# Side-chain requirements for a minibinder against a cyclophilin-like domain

A binder that covers a chemically mixed surface has to bury nonpolar groups without stranding the polar ones among them. The cyclophilin-like domain-containing protein from Bacteroidales poses this problem across two regions: an N-terminal helix rich in methionine and leucine, and a face of strands and loops where aromatic rings lie beside acidic side chains and exposed backbone.

The target sequence is: MRKLIMMICLMLSVFTPAAQAQLKTTDNQNKTNMESNTIKLTVEGGKTFTVTLEDNSSAQVLKEHLAKRNITVEMNDYGDMEKVGSLGISLPRNDRQTTTGPGDIILYLGNNLVIYYDTNSWNFTRIGKVDGVSTRKEMLDLLGGTGKISVTLSLE

The starting design, a 75-residue minibinder that presents two helices to this site, is: SEEDKILKKMEEFFKLQQAIHKAMGKILRKMIKALEEEGAEEEEVQAVMQAYQANKAMLLAYEEMYIQLQKLMAQ

The two are predicted to dock like this:
Amino acid sequence: MRKLIMMICLMLSVFTPAAQAQLKTTDNQNKTNMESNTIKLTVEGGKTFTVTLEDNSSAQVLKEHLAKRNITVEMNDYGDMEKVGSLGISLPRNDRQTTTGPGDIILYLGNNLVIYYDTNSWNFTRIGKVDGVSTRKEMLDLLGGTGKISVTLSLE
Amino acid sequence: SEEDKILKKMEEFFKLQQAIHKAMGKILRKMIKALEEEGAEEEEVQAVMQAYQANKAMLLAYEEMYIQLQKLMAQ
Repeated sequence: MRKLIMMICLMLSVFTPAAQAQLKTTDNQNKTNMESNTIKLTVEGGKTFTVTLEDNSSAQVLKEHLAKRNITVEMNDYGDMEKVGSLGISLPRNDRQTTTGPGDIILYLGNNLVIYYDTNSWNFTRIGKVDGVSTRKEMLDLLGGTGKISVTLSLE
Repeated sequence: SEEDKILKKMEEFFKLQQAIHKAMGKILRKMIKALEEEGAEEEEVQAVMQAYQANKAMLLAYEEMYIQLQKLMAQ
């Protein structure tokens, strides 16, 4: 009975519109940048690659979290265009109409990491772009192809 | 127990919802590409893109519920 009640409460919290994270909505204010404006992404059992970060509060707060500990994201393919997974933390949203391509790193709904390997246009928050990638094949090669992956984000 | 049976049915339901929304994501992507290749109006493409993004949000919600249910059942 207790486990069932806990699940009902969780379902209500996930499907009920929560109050907007207004306290987390920080305008594009100047943030203290770290020396490097890059991060590393490591695919478990695969490659490590570098991402050059966007100059916005979303990317800056991500760096601040990574300075304390690495973040591991379990990611799946969606729509044959993107890998998507929960960050496990919420970041400031800076959504604007934009067109993504292979290698673009996106924050979706404030708490989901997205790695695009195809073209998409929507209101997204940009986090950064994978260095040295311009094609679907190149991005998928770094990700180990289609399928479930575990990706660790780190400063080093 | 009766609670365990209900939790198991919930797990099966969440897993089914994930499969449905993953499949729908592929369908919606194909519709977007077809519209773009036909030179459809930006408004028409954006309408399907809205469905694509809404479907993604649903998938992510069911994935979260599935993960939390598995943790709860493992206690």

Structures and outcomes alike are computed rather than measured, with each effect drawn from a comparison of predicted interfaces. Every mutant is made from, and judged against, the best design so far, called the working design. Substitutions always refer to binder positions.

## The second helix and the binder's tail

In the mutant combining Asn55 to Phe with Leu72 to Asp, predicted recognition of the target is essentially intact. Phe55 exchanges a hydrogen bond with target Tyr78 for contact with target Leu12, while Asp72 gives up the leucine's hold on target Lys3, Met6 and Met7. The binder also shifts, bringing its Glu38 and Glu44 into salt bridges with target Arg2. New contacts may therefore offset the lost ones, and the result says little about either position in the original pose. Neither substitution is kept.

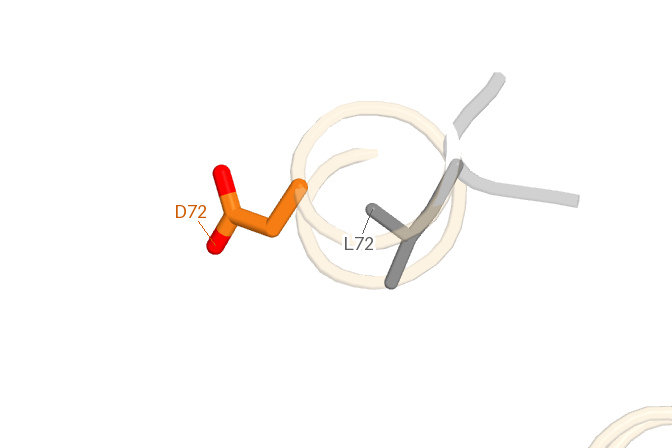
Leu72 to Asp is shown with the old binder laid onto the new pose, the old side chain gray and the new one orange; target residues, blue in the close-ups, are here too distant to be drawn. Only one of the repeated predictions is pictured each time, with dashes for its possible hydrogen bonds; the discussion ignores those that don't recur across predictions.

After Gln75 to Trp, the binder is expected to match the working design in affinity. The terminal glutamine only grazes target Lys3, and the much larger indole does no more. The starting sequence remains the working design.

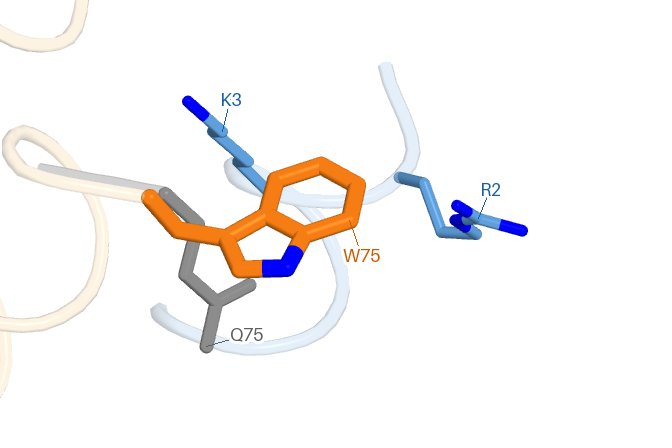
Gln75 to Trp is shown with target Arg2 and Lys3.

## The surface around target Tyr78 and the flanking helix

For Lys22 to Ile, the computed binding verdict is strongly favorable. The lysine, on the first helix, scarcely reaches target Asn76, whereas isoleucine rests against it. The second helix gains contacts too: binder Lys56 meets target Val84, binder Leu60 meets target Gly85, and binder Glu64 hydrogen bonds to target Ser86. A compact, uncharged side chain plausibly lets both helices settle more closely onto the strands. Ile22 is carried forward.

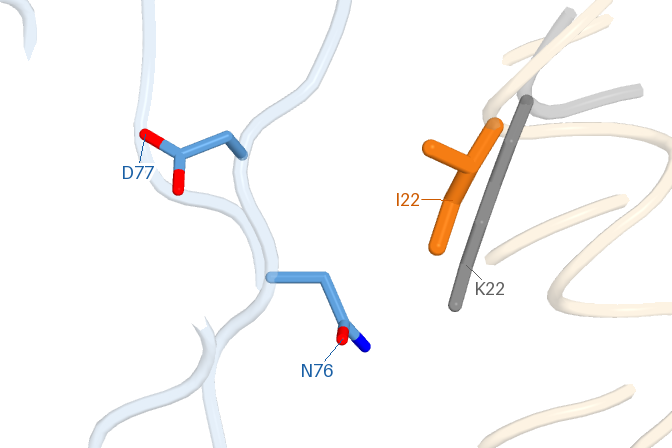
Lys22 to Ile is shown with target Asn76 and Asp77.

In the Leu69 to Val mutant, modelled recognition is about the same. Both side chains lie against target Met7 from the far end of the second helix, which suggests that this contact does not need the full length of leucine. Valine is not adopted.

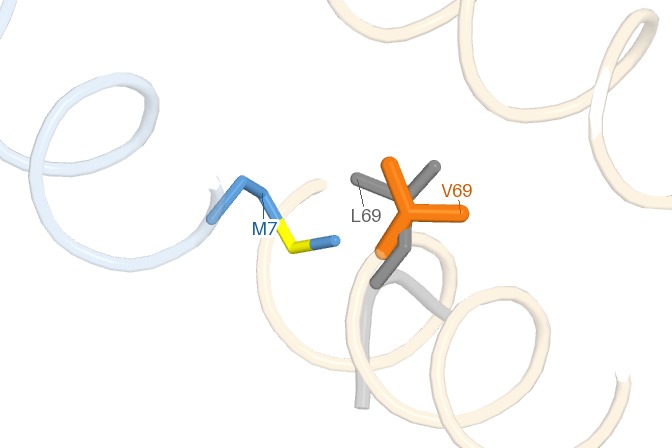
Leu69 to Val is shown beside target Met7.

After Lys56 to Arg, the binder is predicted to suffer a large loss in affinity. In the working design this second-helix lysine lies among target Tyr78, Val84 and Tyr108, forming a salt bridge with target Glu82 and a hydrogen bond with target Tyr116. The mutant cannot be placed reliably, so its contacts are unknown. Since the charge is conserved, a likely explanation is that the broad guanidinium group does not fit where a slender chain and small amine do. Lys56 stays.

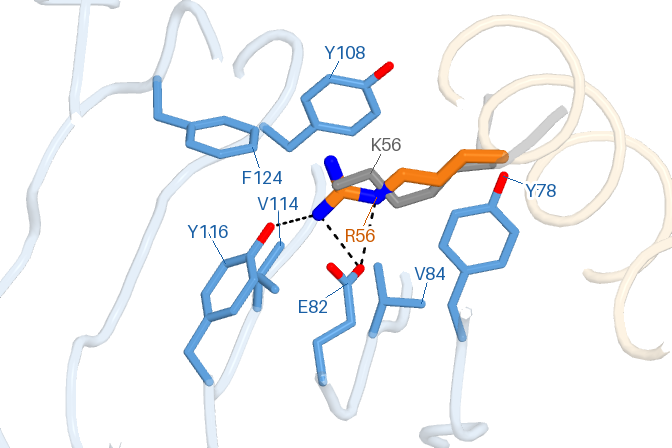
Lys56 to Arg is shown among target Tyr78, Glu82, Val84, Tyr108 and Tyr116.

For Arg29 to Ser, the predicted effect on binding is favorable. Arginine reaches from the first helix to lie across target Gly79 and Met81. Serine relinquishes the methionine but stays against Gly79 and hydrogen bonds to its backbone, while binder Gln53 gains a hydrogen bond to target Asn120. A short hydroxyl side chain may suit this loop because it engages exposed backbone with little flexibility to lose. Ser29 joins the working design.

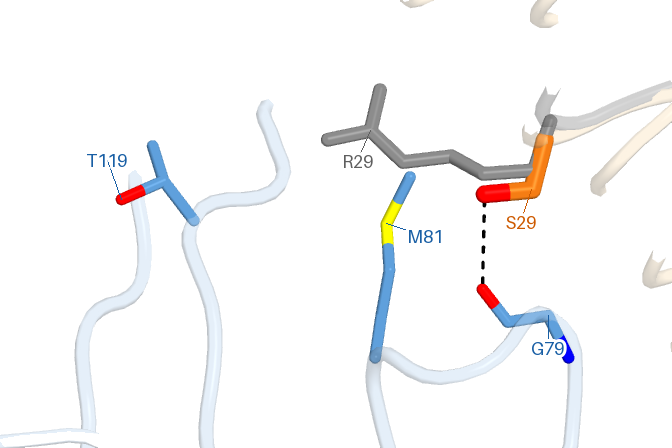
Arg29 to Ser is shown with target Gly79, Met81 and Thr119.

In the Gly25 to Thr mutant, predicted recognition is far poorer. Glycine, a helical turn from binder Ser29, only brushes target Tyr78 and Gly79. Threonine contacts the tyrosine and hydrogen bonds to the backbone of Gly79, but binder Ile22 leaves target Asn76, and binder Tyr52 loses packing and a backbone hydrogen bond with target Tyr78. The added bulk appears to act as a wedge, making local contacts at its neighbors' expense. Gly25 is retained.

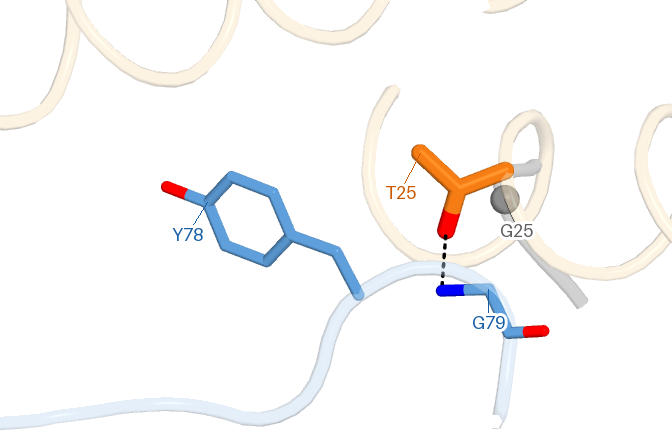
Gly25 to Thr is shown against target Tyr78 and Gly79.

## The margins of the interface

After Leu69 to Met, affinity is expected to stay level with the working design. Methionine preserves the contact with target Met7. Binder Glu3 loses hydrogen bonds to the backbone of target Arg2, Lys3 and Leu4, apparently at little cost. The substitution is set aside.

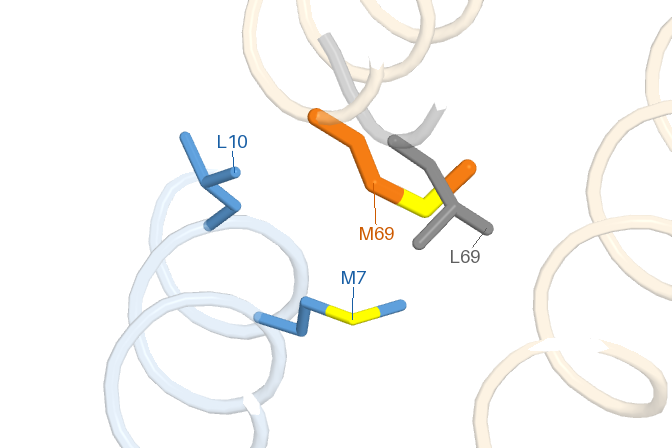
Leu69 to Met is shown with target Met7 and Leu10.

For Gln18 to Met together with Leu69 to Asn, the computed verdict on binding is favorable. Position 18, on the first helix, remains at the fringe of target Asn76, and Asn69 lies against target Met7 as leucine does. Elsewhere, binder Glu63 gains a hydrogen bond to the backbone of target Ser86, and binder Glu3 loses one to that of target Leu4. The local contacts do not explain the gain, and neither substitution can be credited alone. Both are carried forward.

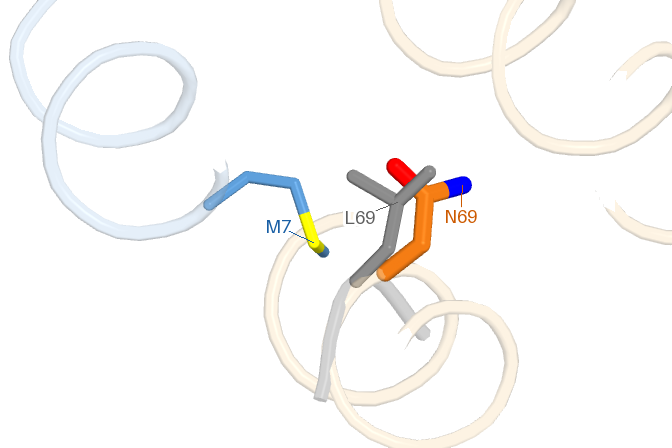
Leu69 to Asn is shown beside target Met7.

In the Lys33 to Arg mutant, recognition is predicted to be much as before. Lysine, on the first helix, hardly meets target Asp118, whereas arginine forms a salt bridge with it and a hydrogen bond to the backbone of target Thr119. Polar contacts at an edge compete with water, which may be why these bring no clear benefit. The working design keeps Lys33.

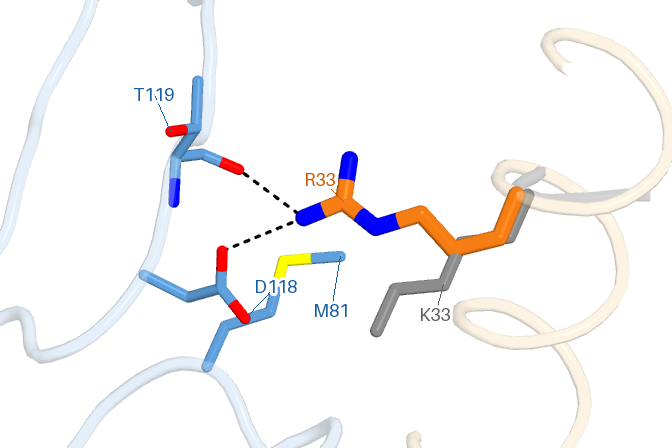
Lys33 to Arg is shown with target Met81, Asp118 and Thr119.

## The second helix on the aromatic face

After Gln53 to Val and Leu60 to Gln, the binder is expected to show a steep fall in affinity. In the working design, Gln53 lies against target Trp122 and Phe124, and Leu60 covers target Val84, Gly85, Tyr108 and Asn112. No dependable arrangement emerges for the mutant complex. Valine is shorter than glutamine and less suited to a helix, while Gln60 would bring an amide onto a largely nonpolar patch. Either could be responsible, and neither is kept.

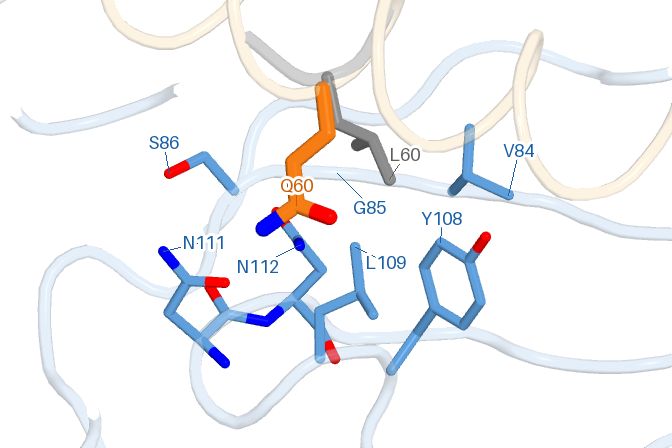
Leu60 to Gln is shown with the mutant laid onto the earlier design's pose, near target Val84, Gly85, Tyr108 and Asn112.

For Tyr52 to Phe, the modelled effect on binding is unfavorable. The ring still sits against target Tyr78, Gly79 and Met81, but removing the hydroxyl eliminates hydrogen bonds to target Glu82 and the backbone of Tyr78. Binder Gln53, Asn55 and Glu63 also lose some packing. The hydroxyl thus seems both to satisfy polar partners and to help position the helix. Tyr52 is retained.

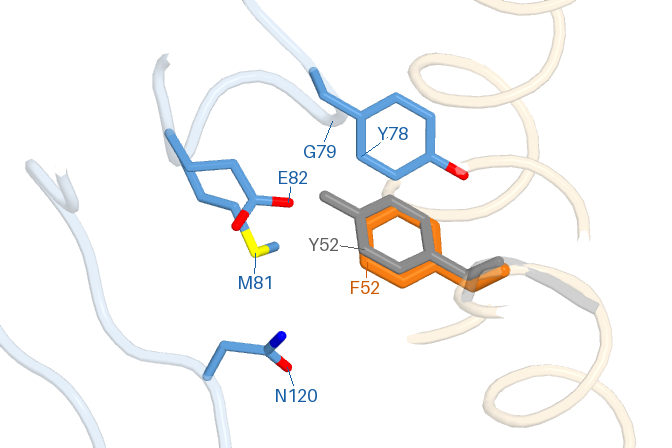
Tyr52 to Phe is shown with target Tyr78, Gly79, Met81 and Glu82.

In the Ala57 to Phe mutant, computed recognition is poorer. Alanine makes only glancing contact with target Tyr108 and Leu109. Phenylalanine presses against target Phe15 and Leu109, while binder Glu63 parts from target Gly85. The ring may disturb the seating of the helix more than its new contacts repay, so alanine stays.

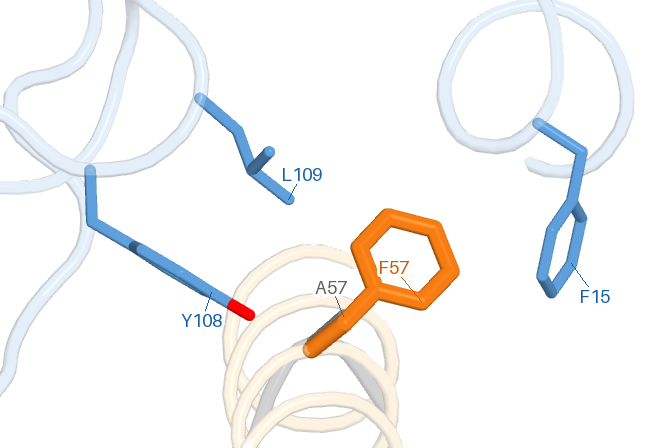
Ala57 to Phe is shown with target Phe15, Tyr108 and Leu109.

## The binder's N terminus and the flanks of its second helix

After Glu3 to Ile, predicted affinity is on a par with the working design. Glutamate hydrogen bonds to the backbone of target Met1, whereas isoleucine finds no lasting partner. A bond between two probably mobile chain ends seems to contribute little. The working design is unchanged.

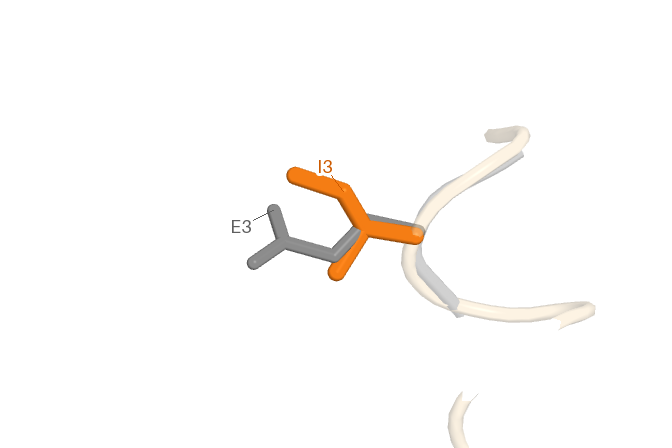
Glu3 to Ile is shown with the old binder laid onto the new pose and no target residue near enough to be drawn.

For Gln46 to Arg combined with Asn55 to Met, the predicted binding verdict is neutral. Arginine lies against target Trp122, which glutamine only skims. Methionine maintains packing with target Tyr78 but lacks the asparagine's hydrogen bond to it. That bond may be dispensable, or the two substitutions may offset each other. Neither is carried forward.

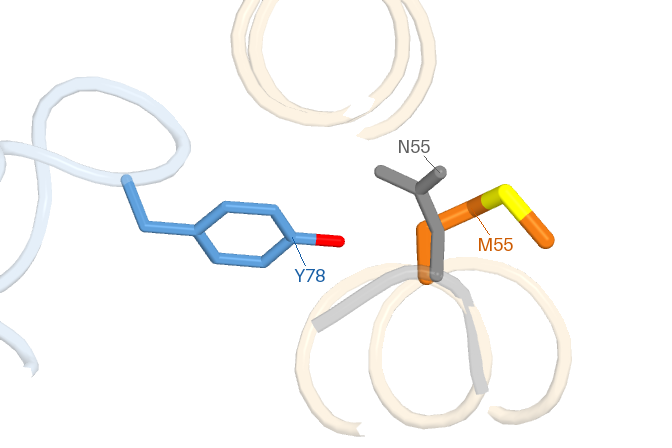
Asn55 to Met is shown beside target Tyr78.

In the mutant pairing Leu59 to Tyr with Leu60 to Lys, modelled recognition is much poorer. The original leucines cover target Tyr78 and the patch around target Val84 and Tyr108, respectively, and the mutant has no trustworthy placement. Burying a charge at position 60 would be costly, and the earlier mutant with a polar residue there fares similarly. Both carry a second substitution, however, and here crowding by binder Tyr59 could also matter. The leucines remain.

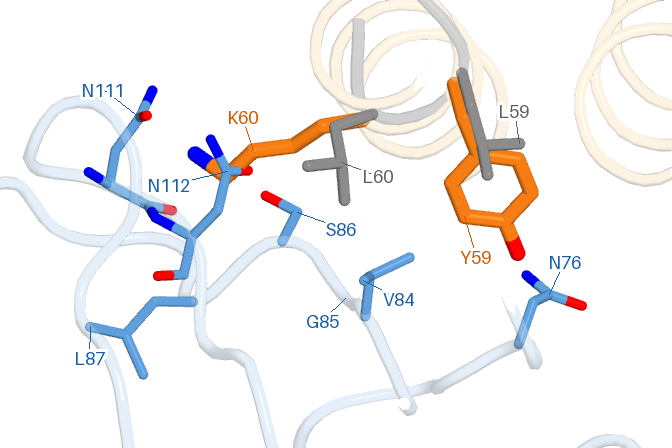
Leu59 to Tyr and Leu60 to Lys are shown with the mutant laid onto the earlier design's pose, near target Asn76, Val84, Gly85, Ser86 and Asn112.

After Asn55 to Pro, the binder is expected to lose affinity. Proline still touches target Tyr78 but no longer hydrogen bonds to it. Binder Gln53 leaves target Phe124, binder Glu63 moves from target Gly85 and Ser86 to target Asn76, and binder Ile67 meets target Glu74. Because the Phe55 and Met55 mutants lose the same hydrogen bond without a net penalty, distortion of the helix by proline is the likelier cause. Asn55 is kept.

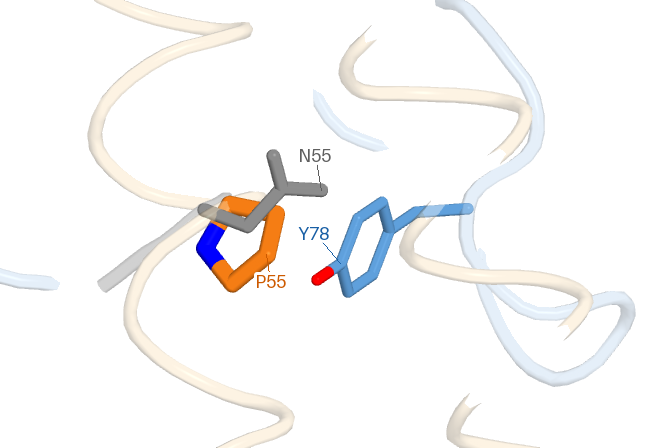
Asn55 to Pro is shown beside target Tyr78.

## The interface as a whole

The best design carries Gln18 to Met, Lys22 to Ile, Arg29 to Ser and Leu69 to Asn. Its interface is modelled with confidence, and it is predicted to bind far better than the starting design.

Its sequence is: SEEDKILKKMEEFFKLQMAIHIAMGKILSKMIKALEEEGAEEEEVQAVMQAYQANKAMLLAYEEMYIQNQKLMAQ

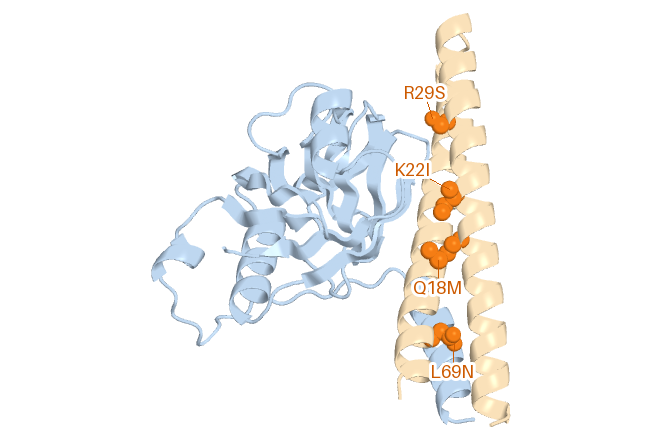
The whole final complex is shown with the target pale blue, the binder pale orange and the side chains that differ from the start as orange spheres.

The predictions favor a binder anchored by its second helix around target Tyr78, Glu82 and Tyr108. Binder position 52 calls for tyrosine with its hydroxyl and position 56 for lysine, since even close chemical relatives fall short. Gln53, Leu59 and Leu60 of the binder are also worth preserving, although that evidence comes from paired substitutions. On the first helix, the preferred arrangement is a compact hydrophobic residue at 22, glycine at 25 and a small hydrogen-bonding residue at 29. Binder Met18 and Asn69 are supported only as a pair.

The same predictions argue against added bulk at binder positions 25 and 57, proline within the second helix and, more tentatively, polar or charged residues at 60. Peripheral positions such as 3, 33 and 75 accept the substitutions tried but gain nothing from them. Against this target, the models favor side chains that let the helices sit closely on the strands and loops while keeping the polar contacts to target Glu82 intact.